Target, an acylphosphatase from Alphaproteobacteria: MVEDRIARRITVIGKVQGVWFRAWTIEQATAIGGIDGWVRNRMDGSVEALAAGPADKVEALIAKLHEGSPASRVDRVEVEDTPGIVGPGFVQKPTV

Starting minibinder, 63 residues: SRIERILRAASYILYRRVRELRRRGKISARDAAYHVRGFRRMAERGDLDNIYDALDYLRDLLQ

Predicted starting complex, target first:
Amino acid sequence: MVEDRIARRITVIGKVQGVWFRAWTIEQATAIGGIDGWVRNRMDGSVEALAAGPADKVEALIAKLHEGSPASRVDRVEVEDTPGIVGPGFVQKPTV
Amino acid sequence: SRIERILRAASYILYRRVRELRRRGKISARDAAYHVRGFRRMAERGDLDNIYDALDYLRDLLQ
């Protein structure tokens, strides 16, 4: 059967800015493959992502976000369903 | 070029801050190497946003 596509909005809380977290997230999403979306810093110090793709691949990315980039400290990962529509590719967006 | 001058200045600042943090024992050798690799990757792309973010972080650790 065709694999279901899901979309998740993800907020990563901790010491996650200034430690190459956004670039690392793009590398993980690219390595997993099949994930569209984006990652950005937020002014409150968190990292936000939207990930869309096959459920197993999106869940693999979320698991990586719990680990975090090598120099980071991830305290919490919040995940919510989203009707978010994203174009092809996984990219960085400007800080909000 | 202008971008090359910016990247040379950013490289100098990053290496100085990483070296000083290592001397003070505030970051591990592994984390220092990660910052150096991160800089090289972003510099190859011309991604100044990620570079400035990391420089600010390292400055804040030095106080």

The target site comprises a loop from Q17 to W20, helical R22, A23, W24 and E27, strand residues N41 and Q92, and loop residues S69, P70, A71 and T95. All structures and binding outcomes here are computed, not measured. Each step alters the reference, the best binder so far.

Problem: What does D49Y do in binder helix 3?

Solution: It comes out behind in the prediction. D49 forms a salt bridge with target R22 and a hydrogen bond with target Q92. Tyrosine lacks the charge for that bridge, and no reliable pose emerges.

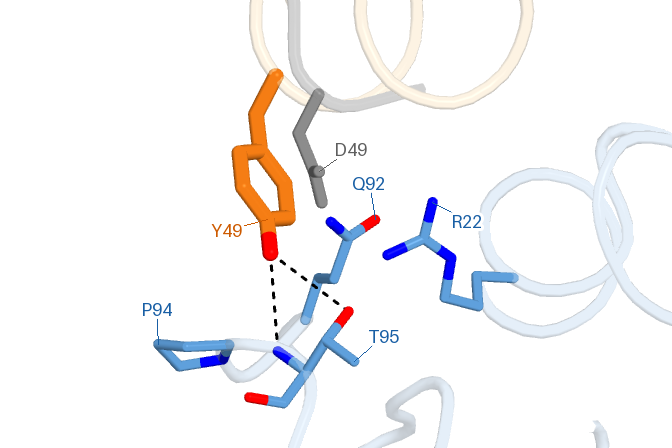
D49Y near target R22, Q92 and T95, with the old side chain gray, the new orange and target residues blue. Dashes in these pictures mark polar contacts in a single prediction; the text counts only contacts that most of the models share.

Problem: How does H35M fare in helix 2?

Solution: The modelled interface deteriorates. H35 touches target V19 and hydrogen-bonds to W20. With flexible methionine the binder's placement is uncertain, perhaps for want of a ring.

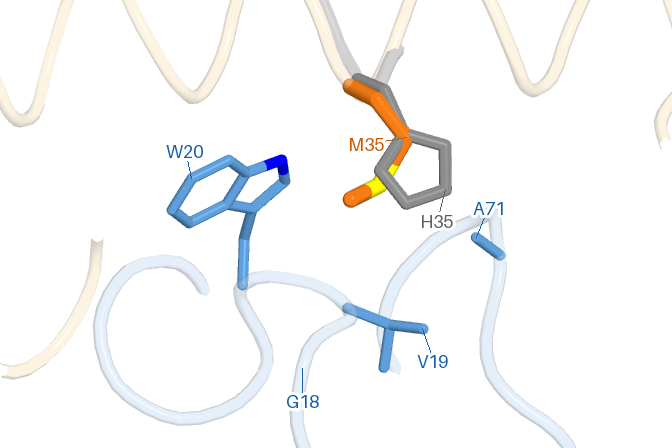
H35M beside target V19 and W20.

Problem: What follows from A54F in helix 3?

Solution: The variant falls behind in the prediction. A54 rests against target W20, where phenylalanine may be too bulky; no dependable pose is found.

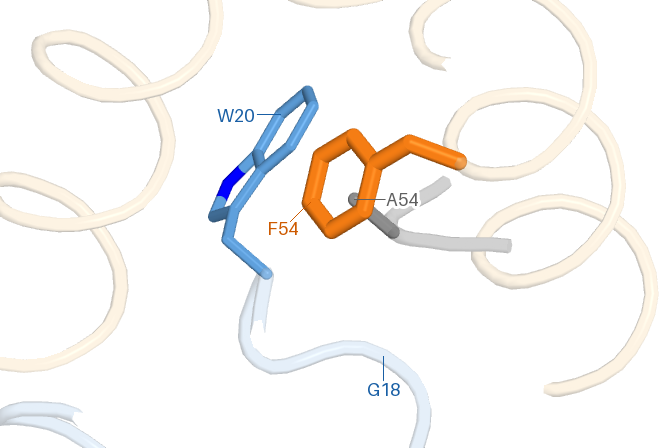
A54F with target G18 and W20.

Problem: What about F39L and R41K together in helix 2?

Solution: The pair comes out ahead in the prediction and becomes the reference. K41 preserves arginine's salt bridge to target E27. L39 only grazes target W20, which F39 lies against, while binder L14 gains contact with it. Neither substitution can be credited alone.

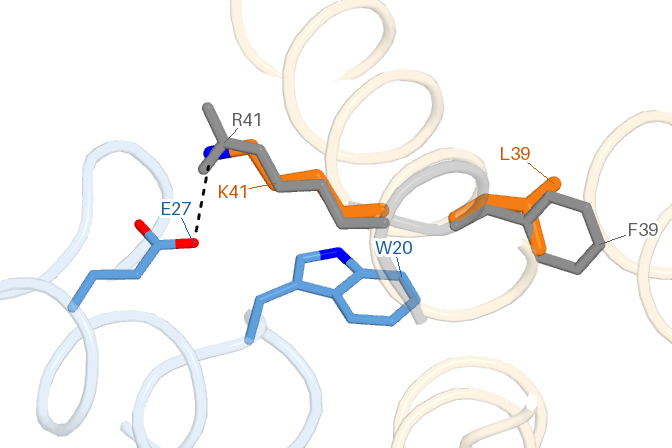
F39L and R41K with target W20 and E27.

Problem: How does the isomer swap L39I compare?

Solution: The modelled interface deteriorates, leaving no trustworthy pose. L39's faint contact with target W20 explains little, though isoleucine's branch near the backbone may suit the helix less.

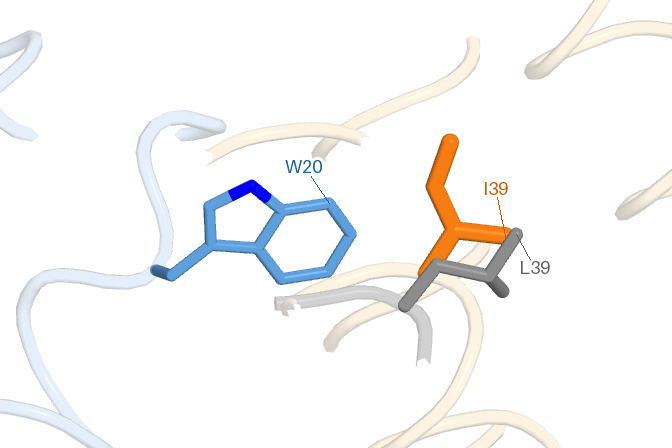
L39I beside target W20.

Problem: What does N50S do in helix 3?

Solution: The modelled interface improves, and S50 stays. Like asparagine, serine touches target W20 and hydrogen-bonds to R22. Hydrogen bonds to target Q92 from binder positions 49 and 50 vanish, as does binder D53's to the target G18 backbone. These losses do not explain the gain; a smaller residue may simply fit better.

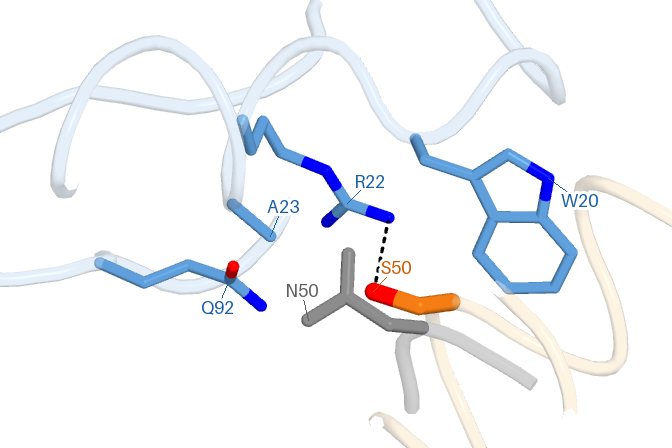
N50S among target W20, R22 and Q92.

Problem: Where does L39K leave the design?

Solution: Far behind in the prediction, without a credible pose. L39 now lies against target W20, and a charge probably suits that greasy contact poorly.

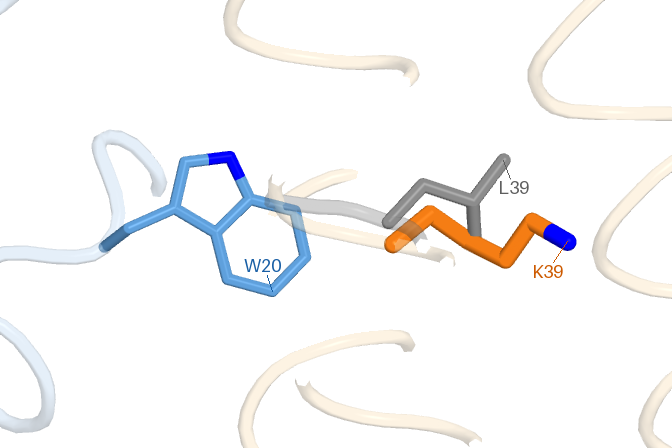
L39K next to target W20.

Problem: What happens with Y57W in helix 3?

Solution: The modelled interface deteriorates sharply. Y57 covers target G18 and V19. The larger indole may not fit there, and the binder finds no settled position.

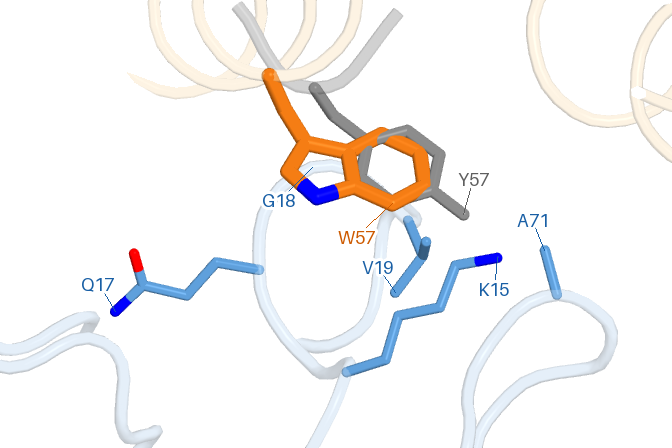
Y57W near target G18 and V19.

Problem: How does A54F fare on the current reference?

Solution: It comes out behind in the prediction. F54 touches target W20 as alanine does, but binder L14 loses W20 and binder Y34 loses target A71. The added bulk seems to disturb packing elsewhere.

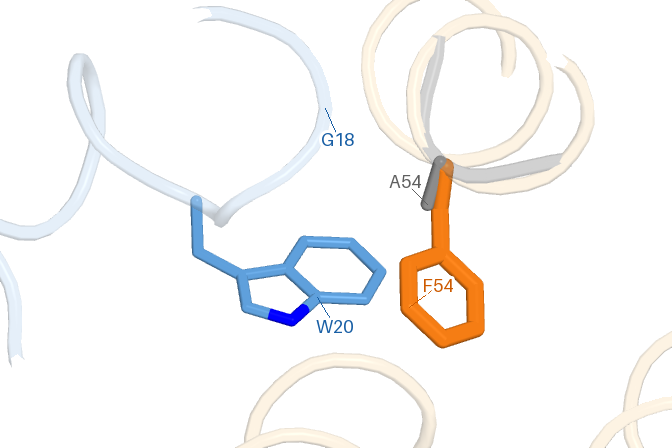
A54F beside target G18 and W20.

Problem: What comes of D53S in helix 3?

Solution: It moves ahead in the prediction and is kept. D53's salt bridge to target R22 and hydrogen bond to target N41 give way to a serine hydrogen bond with the target G18 backbone. Binder A54 also reaches G18, suggesting that a closer fit outweighs the lost charge.

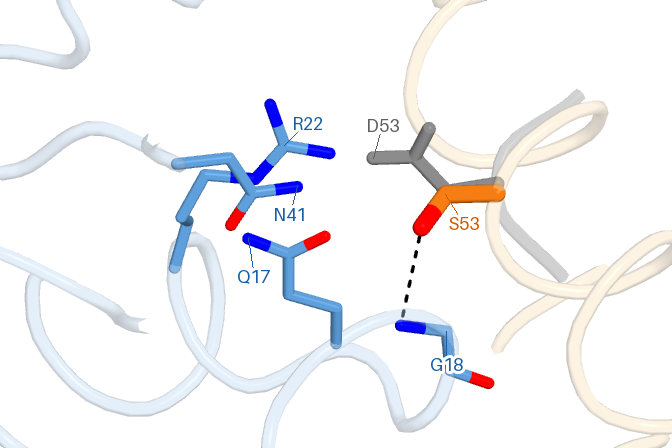
D53S among target G18, R22 and N41.

Problem: What is the effect of Y57R?

Solution: The modelled interface deteriorates. Arginine keeps tyrosine's contact with target G18, loses V19 and lies against target K15, where the like charges probably repel.

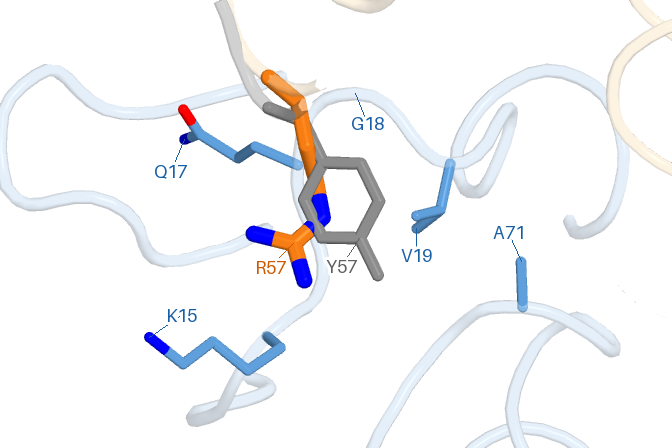
Y57R with target K15, G18 and V19.

Problem: How do Y34W and G38A fare together in helix 2?

Solution: They land far behind in the prediction, with no reliable pose. Y34 sits against target W20, S69, P70 and A71, and G38 just brushes W20. Both substitutions add bulk, and either could cause crowding.

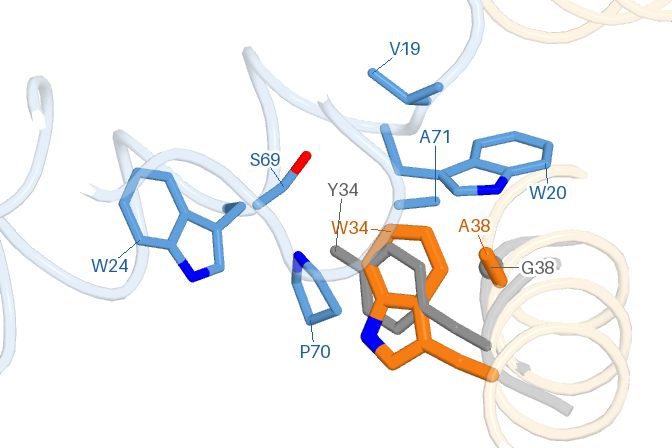
Y34W and G38A, overlaid on the earlier pose, near target W20, S69, P70 and A71.

Problem: What does Y57K do?

Solution: The modelled interface deteriorates greatly, and the placement becomes uncertain. Lysine removes the ring covering target G18 and V19 and, like arginine, may be repelled by target K15.

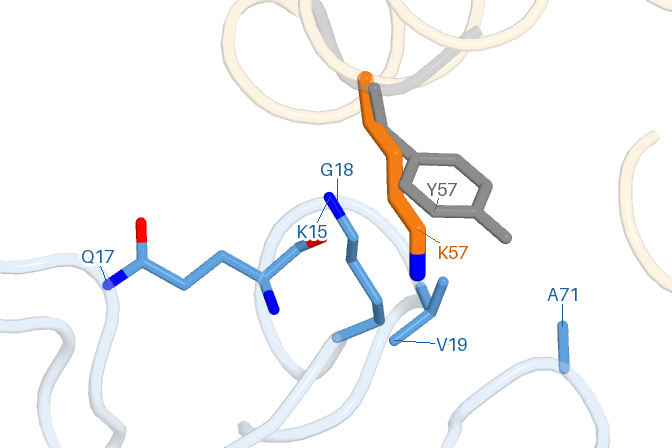
Y57K, overlaid on the earlier pose, near target K15, G18 and V19.

Problem: What follows from D31I in helix 2?

Solution: It comes out far ahead in the prediction and joins the reference. Aspartate touches target A71; isoleucine covers P70 too, although binder H35 loses target V19. This nonpolar patch plausibly prefers hydrocarbon to a carboxylate, which is costly to strip of water.

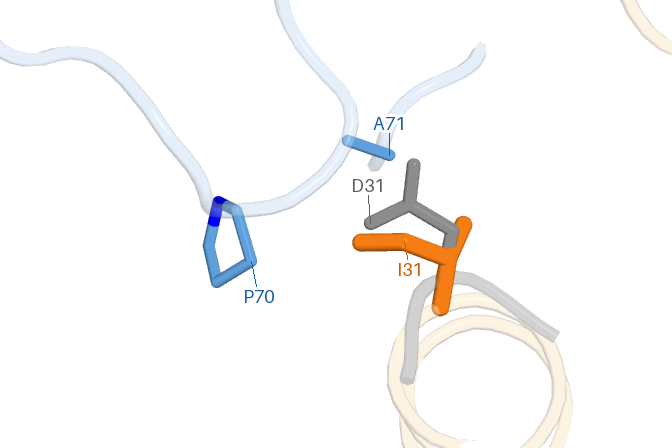
D31I beside target P70 and A71.

Problem: How does Y34H compare?

Solution: It falls behind in the prediction. Histidine retains target W20 and P70 but loses tyrosine's contact with A71. A new salt bridge from binder R37 to target E27 apparently cannot compensate.

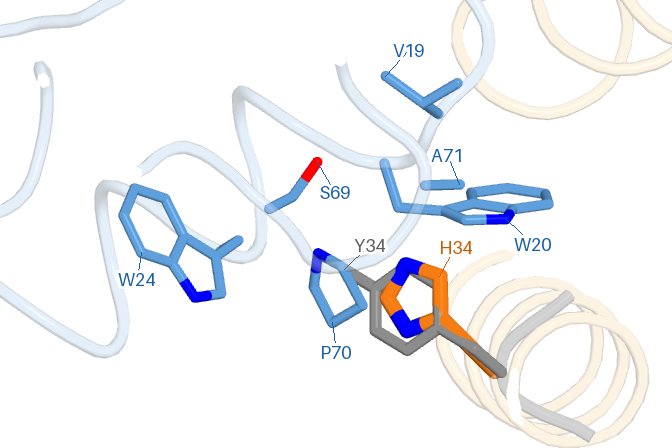
Y34H among target W20, P70 and A71.

Problem: What happens with H35F?

Solution: The modelled interface improves, and F35 is carried forward. Where histidine only hydrogen-bonds to target W20, phenylalanine packs against V19, W20 and A71 and bonds to W20 through its backbone. Binder Y34 gains hydrogen bonds to W20 and the V19 backbone, while binder L39 leaves W20. Given methionine's result, a flat ring seems to matter beyond greasiness.

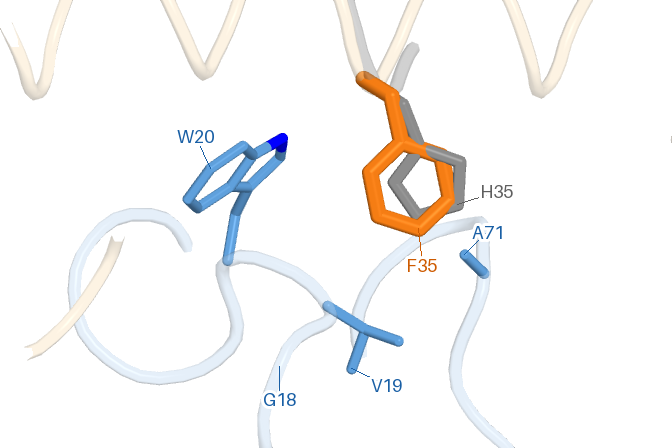
H35F among target V19, W20 and A71.

Problem: What does K41H do in the binder?

Solution: It comes out about level in the prediction, so K41 stays. Histidine makes no lasting target contact, suggesting that lysine's salt bridge to target E27 contributes little.

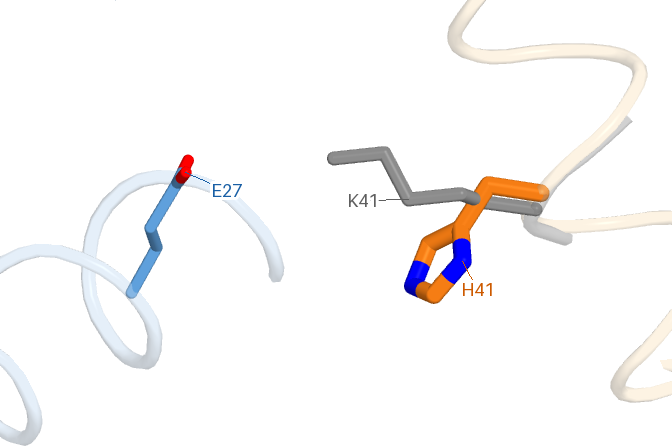
K41H near target E27.

Problem: Where does S50P leave the design?

Solution: Far behind in the prediction, with no convincing pose. Proline lacks the hydroxyl of a serine that touches target W20 and hydrogen-bonds to R22, and it may also distort helix 3.

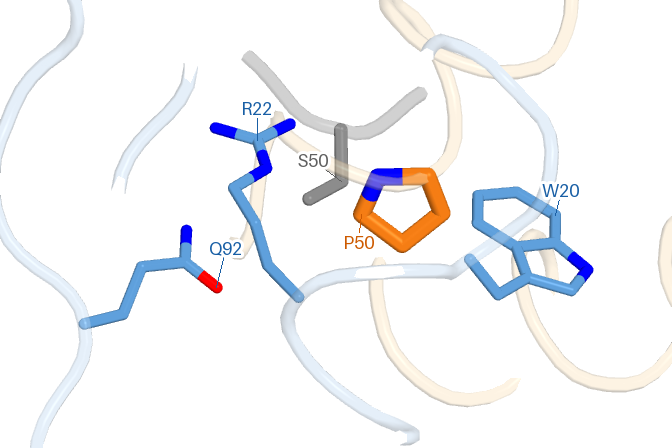
S50P, overlaid on the earlier pose, near target W20, R22 and Q92.

Problem: And what of S50E?

Solution: The modelled interface deteriorates. Glutamate keeps target W20, packs against R22, replaces serine's hydrogen bond there with a salt bridge, and bonds to the target A23 backbone. These contacts do not explain the decline; burying a larger, charged group may cost more than it returns.

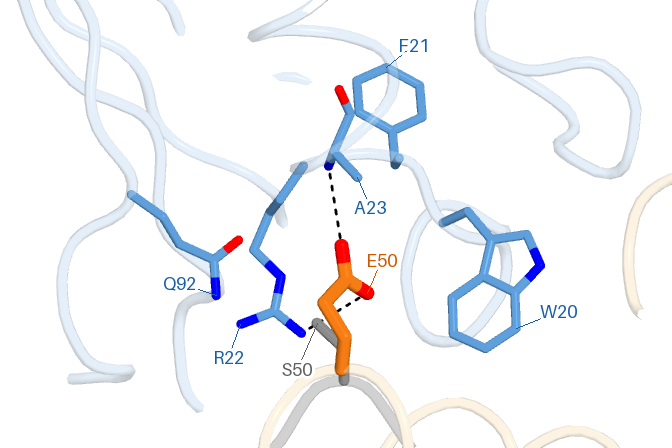
S50E among target W20, R22 and A23.

The best design carries D31I, H35F, F39L, R41K, N50S and D53S. It comes out far ahead of the start in the prediction, with a confidently modelled interface.

Final binder: SRIERILRAASYILYRRVRELRRRGKISARIAAYFVRGLRKMAERGDLDSIYSALDYLRDLLQ

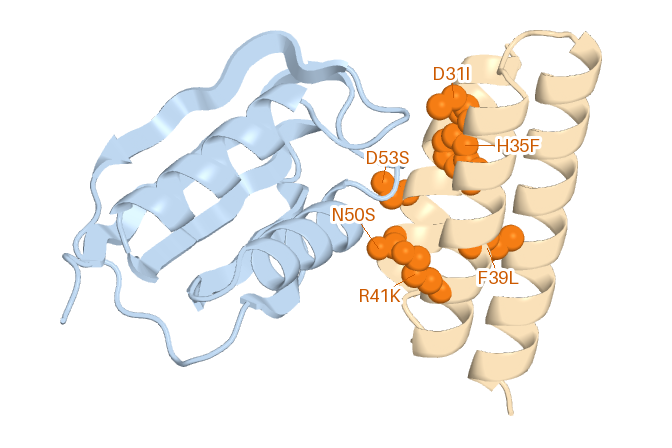
The final complex, target pale blue and binder pale orange, with side chains that differ from the start as orange spheres.

The predictions favor a largely nonpolar surround for target W20, supplied by binder L14, Y34, F35, M42 and A54. They favor isoleucine at binder position 31 against target P70 and A71, phenylalanine at 35, and tyrosine at both 34 and 57, the latter over target G18 and V19. Small residues suit helix 3: serine at 50 for target R22, serine at 53 for the G18 backbone, and alanine at 54. Binder D49 keeps its salt bridge to R22, whereas the bridge from binder K41 to target E27 appears dispensable.

The same predictions discourage bulk at binder position 54, tryptophan or positive charge at 57, isoleucine or lysine at 39, and proline or glutamate at 50. At this site, they seem to reward close packing more than extra salt bridges.